Biochemist: This site mixes two kinds of chemistry. A helix offers small and greasy side chains with acids close by, and a neighboring loop adds more acids, threonines and a greasy tip. A binder has to bury the nonpolar parts without leaving the acids unanswered. The target is a single-stranded DNA-binding protein from Pseudomonadaceae, possibly only one domain of it, and the binder is a nanobody. Both are numbered sequentially along the chains given here.

Target: MEDKWGGDYSVTLEVDHGILTEERAQQINGFWSGDDYRLDEESGDVVMAVIRLAGATLIRVMFEQGGAFFGEKDTGTQLAWTDDLHEEEGWGGTDETIFGWCGIRCVGADVEVPGFDNVELKEVATSERGLP

Starting nanobody: DVQLQESGGGLVQAGGSLRLSCAASGSVSDFDFMGWWRQAPGKEREFVARIIIGIKTRLADSVKGRFTISIDSAENTLALQMNRLKPEDTAVYYCFAYDGDKYWGQGTQVTVSS

Modelled complex:
């Protein structure tokens, strides 16, 4: 039900398969370039390709907004991030359901953006052009 | 058990303003979100605005910059302030609330004349 991405990033998705049908998933996957690649990566399962794409989209949005950390108890936060997914181009927008036109909602995330304390300076001498 | 009642609709000239209200029989703070949908004759019901209680609001692109959604905690109502109205805004406007179950009001007519 969720997609995980490499590193320290994760999002948890809930899918209403009555809404996210194969036909609906084909519409979503076909909106964004790279549709054949995403389909191949999921062995022809376009629903799984779209679920994975939704996770990637959410992680990107979360990264742009400084990260996200929440779980099942954070209903308002779930709704807010789900709304951000639905507002992205190609995802069909909000309707009266919590799943939207696309049939996907975000129920949790652990997306940490590196901060000042997560980096360090290393001096590279100016005469070391081409240094590996 | 939850009841929603819209008010504030009516006839207005293009460029004018209206404020819709939605009274709830329970506390509005008990909902996860509330919102407004509208339906013009011969068209499907379409999204207008949503408020996730205490967190954020969202408006349809067609009404951004013109409409504002808010909660009036003192009167226990959801409001939709509609400015710079256009004939295209003519529709029945429905209040909606969600708490795990869906609740719809009966609708209020808004007519914008040119």
């Amino acid at each position: 039900m969720e997609d995980k991405w490499g590193g320290d990033y994760s999002v948890t998705l809930e899918v209403d398969h009555g809404i996210l049908t194969e036909e609906r998933a084909q519409q979503i996957n076909g909106f964004w370039s790279g549709d054949d690649y995403r389909l191949d990566e999921e062995s022809g399962d376009v629903v799984m390709a779209v679920i994975r794409l939704a996770g990637a989209t959410l992680i990107r949005v979360m990264f742009e907004q400084g990260g996200a950390f929440f779980g099942e108890k954070d209903t308002g936060t779930q709704l807010a991030w789900t709304d951000d997914l639905h507002e992205e181009e190609g995802w069909g927008g909000t309707d009266e359901t919590i799943f939207g036109w696309c049939g996907i909602r975000c129920v949790g995330a652990d997306v940490e953006v590196p901060g000042f304390d997560n980096v360090e300076l290393k001096e590279v001498a100016t005469s070391e052009r081409g240094l590996p | 058990d939850v009841q929603l009642q819209e008010s504030g609709g009516g006839l207005v000239q293009a460029g004018g303003s209206l404020r819709l209200s939605c009274a709830a029989s329970g506390s509005v703070s008990d909902f996860d979100f509330m919102g407004w949908w509208r339906q013009a004759p011969g068209k499907e019901r379409e999204f207008v605005a949503r408020i996730i209680i205490g967190i954020k609001t969202r408006l349809a692109d067609s009404v951004k910059g013109r409409f504002t959604i808010s909660i009036d905690s003192a009167e226990n109502t959801l409001a939709l302030q509609m400015n710079r109205l256009k004939p295209e805004d003519t529709a029945v406007y429905y209040c909606f609330a969600y708490d795990g179950d869906k609740y719809w009001g009966q609708g209020t007519q808004v007519t914008v004349s040119s």

Structural biologist: Everything we discuss, structures and outcomes alike, is computed from models of the two proteins together, not measured. On the target, the helix brings Gly76, Leu79, Ala80, Asp83 and Asp84; the loop brings Thr94 through Phe99. The starting nanobody has no reliably modelled placement there, so at the outset we have no trustworthy contacts to reason from.

Biochemist: Round one: asparagine in place of Arg50, in the binder's CDR2, and isoleucine in place of Phe96, in its CDR3. What happens?

Structural biologist: The predicted effect is negative, and the incumbent stays. Neither version is placed reliably, so contacts can't explain it. One inference is that giving up Arg50's positive charge is costly near so many acids.

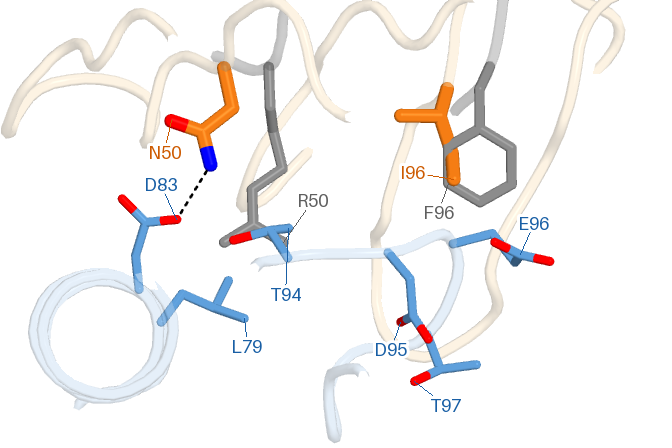
Close-up of asparagine in place of Arg50 and isoleucine in place of Phe96, with old side chains in gray, new ones in orange, and the target's Leu79, Asp83, Thr94, Asp95, Glu96 and Thr97 in blue. Each close-up shows one of several predicted models, with close polar atoms joined by dashes; the text follows the consensus of the predictions, so the two can differ.

Biochemist: Round two: isoleucine in place of Phe33, in CDR1, and methionine in place of Tyr98, in CDR3. Both stay nonpolar or nearly so.

Structural biologist: The variant is a poorer predicted binder and is set aside. Both swaps remove an aromatic ring, which may matter beside a greasy loop tip, but with no dependable placement before or after, that remains a guess.

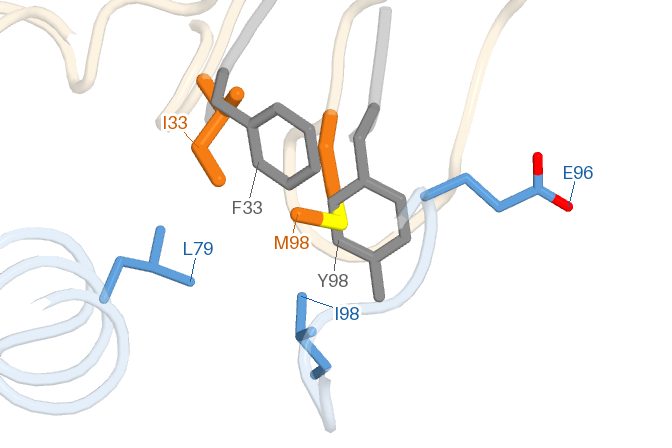
Close-up of isoleucine in place of Phe33 and methionine in place of Tyr98, with the target's Leu79, Glu96 and Ile98.

Biochemist: Round three: glutamine in place of Phe33, and methionine in place of Arg58, in CDR2.

Structural biologist: Predicted affinity decreases, so the starting design remains the incumbent. Phe33 gives way to a polar chain and Arg58 loses its charge. Either could hurt at a surface both greasy and acidic, but the models show no firm contacts to decide between them.

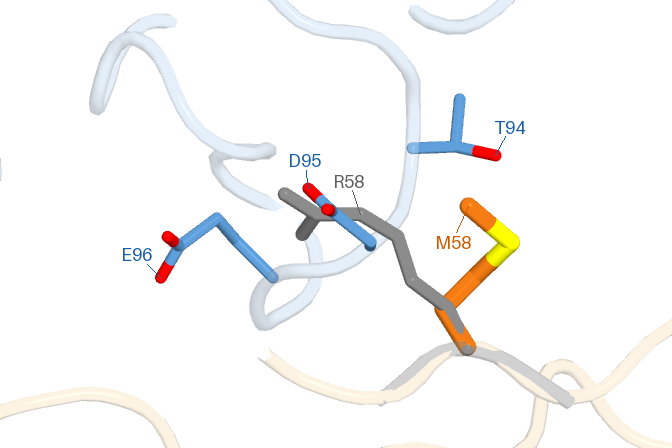
Close-up of methionine in place of Arg58, with the old binder laid onto the new pose, near the target's Thr94, Asp95 and Glu96.

Biochemist: Round four stays in CDR2: leucine in place of Ile52 and arginine in place of Ile55.

Structural biologist: It comes out behind in the prediction and isn't carried forward. Leucine is a mild change; arginine trades a greasy side chain for a long charged one. That may be the larger disturbance, though the binder still has no settled position and the pair can't be separated.

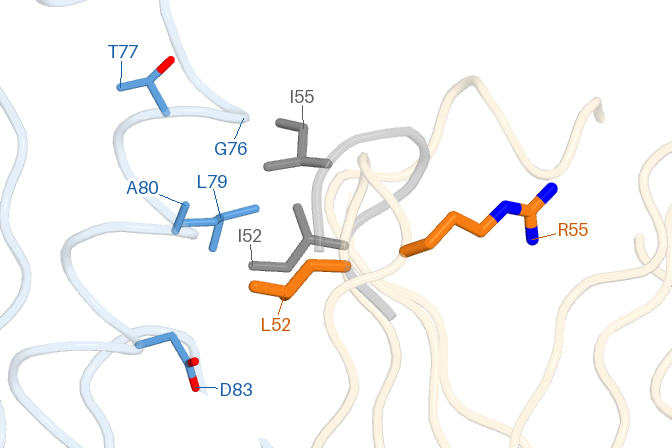
Close-up of leucine in place of Ile52 and arginine in place of Ile55, with the target's Gly76, Thr77, Leu79, Ala80 and Asp83.

Biochemist: Round five makes four swaps: alanine in place of Asp32 in CDR1, leucine in place of Ile52 and isoleucine in place of Arg58 in CDR2, and proline in place of Phe96 in CDR3.

Structural biologist: The predicted effect is negative again, and the incumbent holds. Removing the acid at 32 should ease repulsion from the target's acids, yet the set as a whole doesn't profit. Without a credible interface, the contacts can't say which swap is to blame.

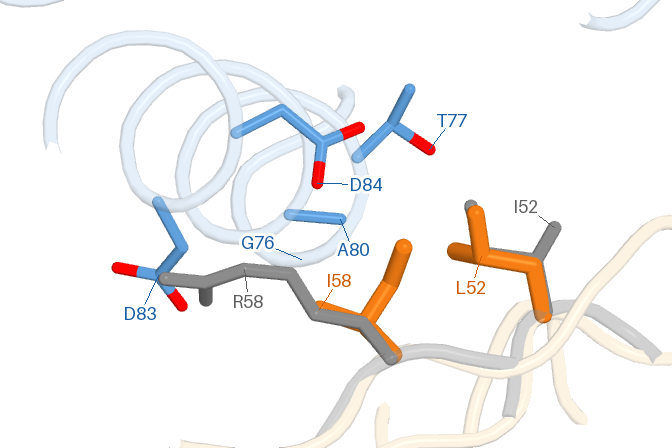
Close-up of leucine in place of Ile52 and isoleucine in place of Arg58, with the old binder laid onto the new pose, near the target's Gly76, Thr77, Ala80, Asp83 and Asp84.

Biochemist: Round six: glycine in place of Arg50, lysine in place of Arg58, and arginine in place of Lys102, in CDR3.

Structural biologist: This is a poorer predicted binder, and it is dropped. Positions 58 and 102 keep their positive charge, while 50 loses its entire side chain. That loss is a plausible culprit, but no reliable placement backs it up.

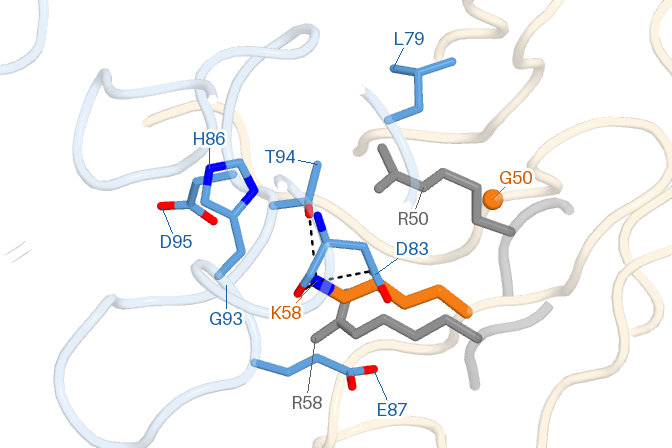
Close-up of lysine in place of Arg58 and glycine in place of Arg50, with the target's Leu79, Asp83, His86, Glu87, Gly93, Thr94 and Asp95.

Biochemist: Round seven: tyrosine in place of Asp32, arginine in place of Lys56 in CDR2, and threonine in place of Lys102.

Structural biologist: Predicted affinity increases, and this becomes the incumbent. It also gives us a usable interface. The binder's Tyr32 lies against the target's Thr75. Arg56 forms a salt bridge with Asp84, rests on Ala80 and hydrogen-bonds to that residue's backbone. Thr102 only grazes Glu96. Exchanging an acid for an aromatic ring at 32 plausibly suits this acidic surface, but the three swaps share the credit.

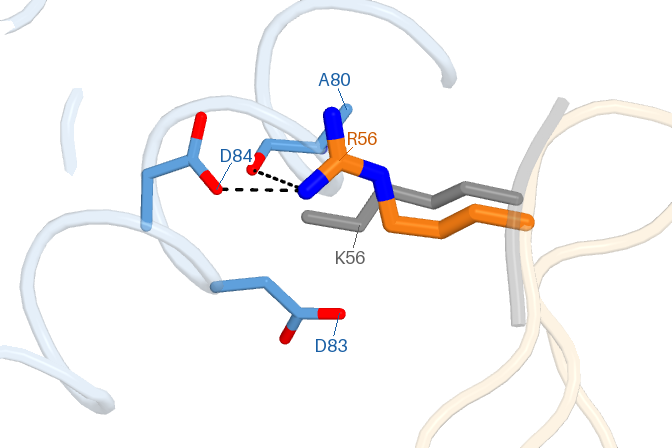
Close-up of arginine in place of Lys56, with the target's Ala80, Asp83 and Asp84.

Biochemist: Round eight: tryptophan in place of Phe33, glutamine in place of Arg58, and valine in place of Phe96.

Structural biologist: It falls far behind in the prediction, so the incumbent stays. There, Phe33 nestles against the target's Leu79, Glu96 and Ile98, Arg58 pairs with Asp84 and covers Glu87 and Thr94, and the binder's Phe96 touches the target's Glu96. The variant has no reliable placement. Losing Arg58's charge and fitting a bulkier ring at 33 are both plausible causes.

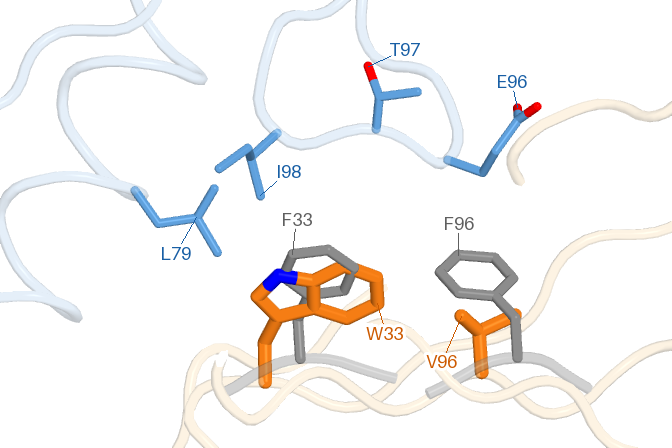
Close-up of tryptophan in place of Phe33 and valine in place of Phe96, with the target's Leu79, Glu96, Thr97 and Ile98.

Biochemist: Round nine: glutamine in place of Phe33, threonine in place of Ile55, leucine in place of Arg56, and arginine in place of Tyr98.

Structural biologist: Predicted affinity drops sharply, and nothing is kept. In the incumbent, Phe33 and Tyr98 both cover the target's Ile98, Ile55 lightly meets Gly76 and Ala80, and Arg56 answers Asp84. The swaps put polar groups where greasy contact was and a greasy one where charge was. That mismatch probably explains why no dependable interface remains.

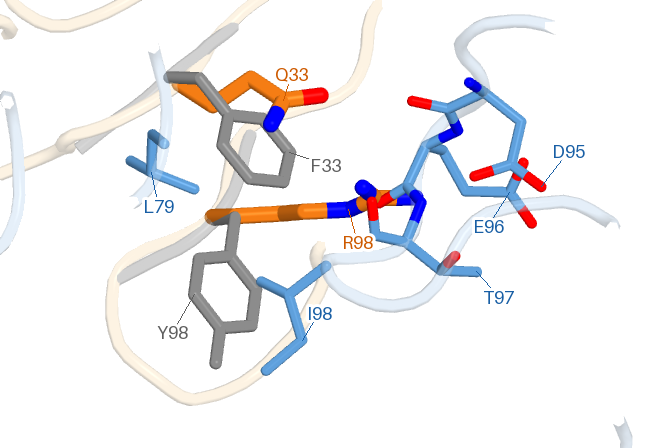
Close-up of glutamine in place of Phe33 and arginine in place of Tyr98, with the variant laid onto the earlier design's pose, near the target's Leu79, Asp95, Glu96, Thr97 and Ile98.

Biochemist: Round ten: valine in place of both Ile52 and Ile55. Each loses just one carbon.

Structural biologist: The predicted effect is strongly negative, and the incumbent is unchanged. Ile52 had rested on the target's Leu79, and Ile55 had made slight contact with Gly76 and Ala80. Less greasy surface may weaken that packing, but so large a fall from such small trims isn't really explained by the contacts.

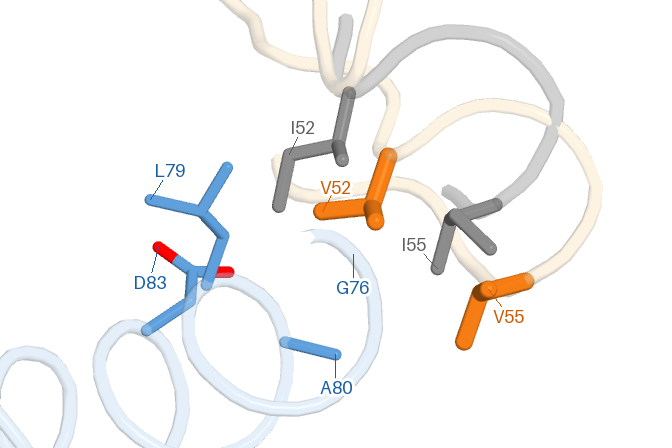
Close-up of valine in place of Ile52 and Ile55, with the target's Gly76, Leu79, Ala80 and Asp83.

Biochemist: Round eleven: leucine in place of Ile52, valine in place of Ile55, asparagine in place of Arg58, and valine in place of Phe96.

Structural biologist: This one comes out ahead in the prediction and is the new incumbent. Leu52 now sits against the target's Asp83, and Val55 reaches Gly76, Leu79 and Ala80. Asn58 gives up Arg58's salt bridge for a hydrogen bond to Asp83, while Arg56 adds a salt bridge to that same acid. Val96 has no steady contact. Elsewhere, Tyr32 gains the target's Ile98 and Tyr98 gains Thr97, while Phe33 loses Leu79, Trp37 its hydrogen bond to Glu96, and Phe47 its contact with Asp95. Perhaps the fuller nonpolar contact at 55 helps, but no single swap can be credited.

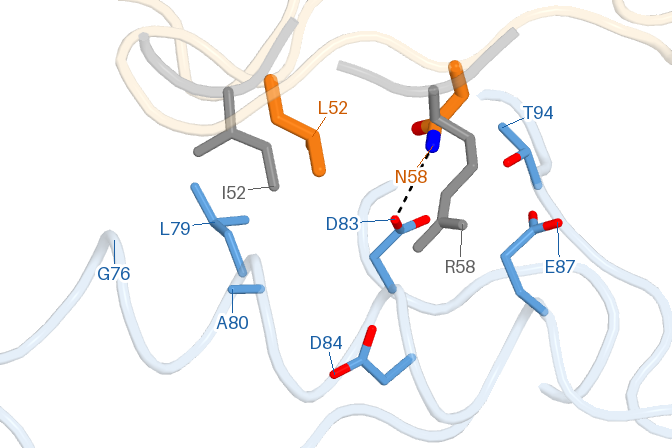
Close-up of asparagine in place of Arg58 and leucine in place of Ile52, with the target's Gly76, Leu79, Ala80, Asp83, Asp84, Glu87 and Thr94.

Biochemist: Round twelve: isoleucine in place of Thr57, in CDR2, and glutamic acid in place of Asp101, in CDR3.

Structural biologist: It is a better predicted binder, and both swaps are carried forward. Neither position steadily touches the target, before or after, so the contacts don't explain the gain.

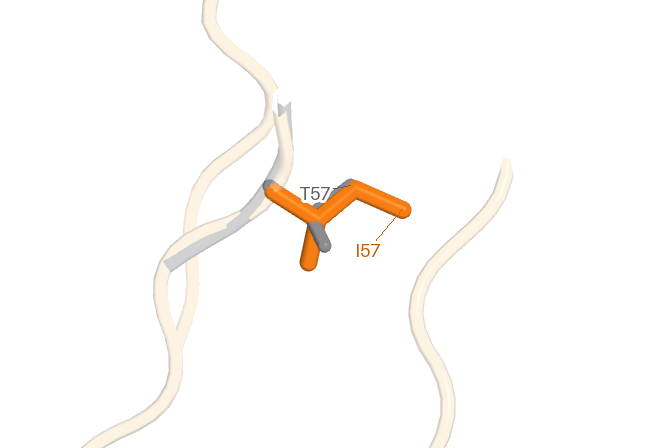
Close-up of isoleucine in place of Thr57, with no target residue near enough to be drawn.

Biochemist: Round thirteen: histidine in place of Arg56 and serine in place of Asn58.

Structural biologist: Predicted affinity decreases by a wide margin, and the incumbent stands. Its Arg56 bridges both Asp83 and Asp84 and lies on Ala80, with Asn58 hydrogen-bonded to Asp83. Histidine is shorter and usually uncharged at neutral pH, so it probably answers those two acids less well. The variant has no reliable placement.

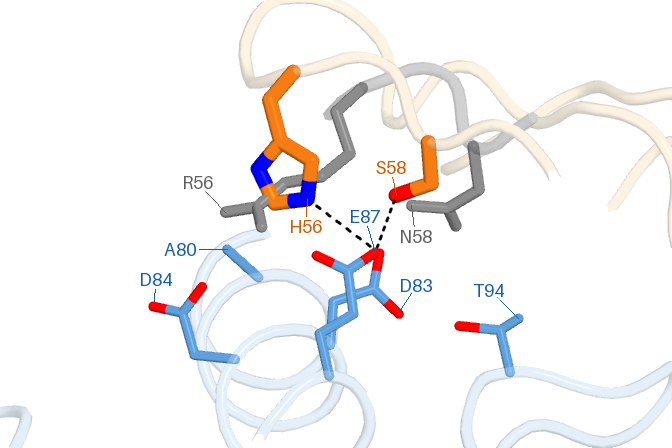
Close-up of histidine in place of Arg56 and serine in place of Asn58, with the target's Ala80, Asp83, Asp84, Glu87 and Thr94.

Biochemist: Round fourteen: threonine in place of Tyr32, tyrosine in place of Phe33, proline in place of Arg50, and aspartic acid in place of Asn58.

Structural biologist: It is a far poorer predicted binder, and it is rejected. In the incumbent, Tyr32 covers the target's Leu79 and Ile98, Phe33 meets Glu96, Thr97 and Ile98, Arg50 pairs with Asp83 and touches Thr94, and Asn58 hydrogen-bonds to Asp83. Losing a positive charge at 50 and adding a negative one at 58 would both be expected to sit badly with Asp83. No dependable interface survives.

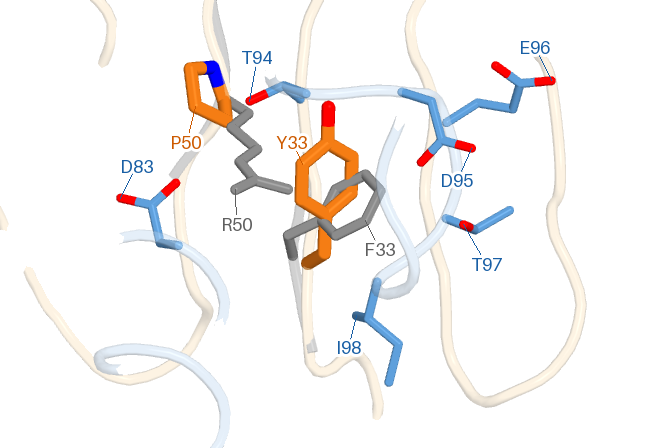
Close-up of tyrosine in place of Phe33 and proline in place of Arg50, with the variant laid onto the earlier design's pose, near the target's Asp83, Thr94, Asp95, Glu96, Thr97 and Ile98.

Biochemist: Round fifteen: lysine in place of Arg56, arginine in place of Asn58, and asparagine in place of Val96. That keeps plenty of positive charge.

Structural biologist: Even so, it lands far behind in the prediction, and the incumbent remains. Lys56 keeps both salt bridges and the contact with Ala80, and hydrogen-bonds to its backbone. Arg58 pairs with Asp83 and Asp84 and reaches Glu87. Asn96 grazes the target's Glu96, as Val96 did. Arg50 gains a hydrogen bond to Thr94 and Leu52 gains Leu79, while Val55 loses Leu79. The contacts look richer, so they don't explain the fall.

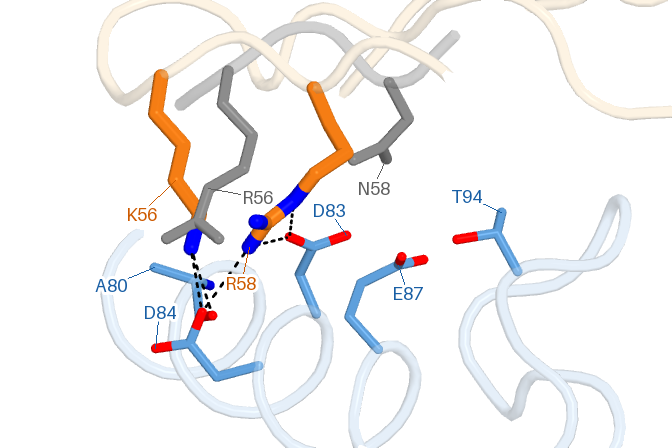
Close-up of lysine in place of Arg56 and arginine in place of Asn58, with the target's Ala80, Asp83, Asp84, Glu87 and Thr94.

Biochemist: Round sixteen: tyrosine in place of Phe33, threonine in place of Val55, arginine in place of Asn58, and tryptophan in place of Tyr98.

Structural biologist: The predicted effect is strongly negative, so these swaps are not kept. The binder shifts on the target. Tyr33 trades Phe33's packing for a hydrogen bond to the backbone of Asp95, and Thr55 loses steady contact altogether. Arg58 now pairs with Glu87 and Asp95, and Trp98 spreads over Thr75, Leu79 and Ile98. Tyr32 leaves Ile98 for Gly76, and Trp37 and Phe47 let go of Thr94, though Leu52 and Ile53 gain Leu79. The nonpolar contact lost at 33 and 55 may outweigh the new charge pairs.

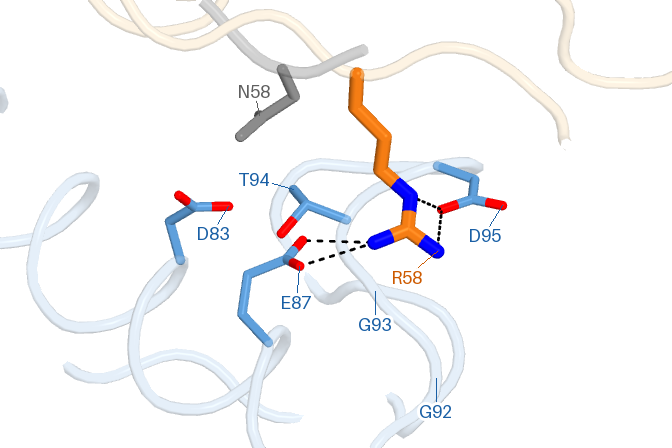
Close-up of arginine in place of Asn58, with the target's Asp83, Glu87, Gly92, Gly93, Thr94 and Asp95.

Biochemist: Which design is the overall best, then?

Structural biologist: The one from round twelve. It comes out far ahead of the start in the prediction, with a moderately confident modelled interface.

Best design: DVQLQESGGGLVQAGGSLRLSCAASGSVSDFYFMGWWRQAPGKEREFVARILIGVRINLADSVKGRFTISIDSAENTLALQMNRLKPEDTAVYYCVAYDGETYWGQGTQVTVSS

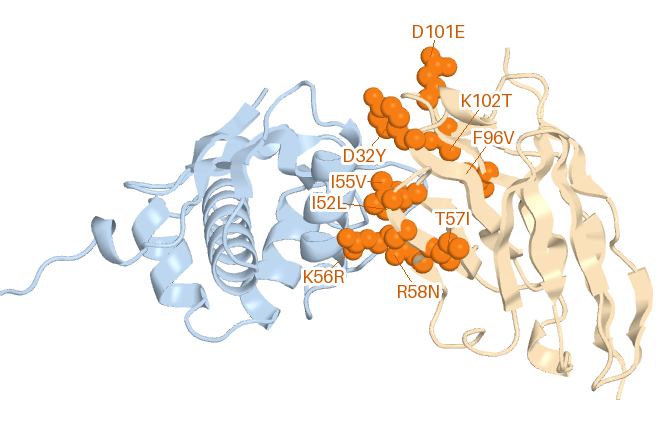
The whole final complex, with the target in pale blue, the binder in pale orange, and the side chains that differ from the start as orange spheres.

Biochemist: What does this target want from a binder?

Structural biologist: The predictions favor greasy and aromatic contact flanked by well-placed positive charge. At 33 they favor phenylalanine: isoleucine, glutamine, tryptophan and tyrosine all came out behind, though always alongside other swaps. Tyrosines at 32 and 98 help cover the target's Ile98, and every replacement tried for either sat in a losing set.

For the acids, arginine is favored at 50, facing Asp83, and at 56, facing Asp83 and Asp84. Even lysine at 56 fell behind, in company with other changes. At 58, asparagine suits the final setting, where serine, aspartic acid and arginine all sat in losing sets; more charge isn't automatically better.

Position 55 favors valine against Gly76, Leu79 and Ala80, and threonine or arginine there is best avoided. Valine at 55 and leucine at 52 also appeared in losing sets, so their value depends on their neighbors. Threonine at 102 hydrogen-bonds to the backbone of the target's Glu96. Trp37, Phe47 and Trp104 add framework contacts around that loop, but they were never varied. The gain from 57 and 101 stays unexplained, a reminder that contacts alone don't settle the ranking.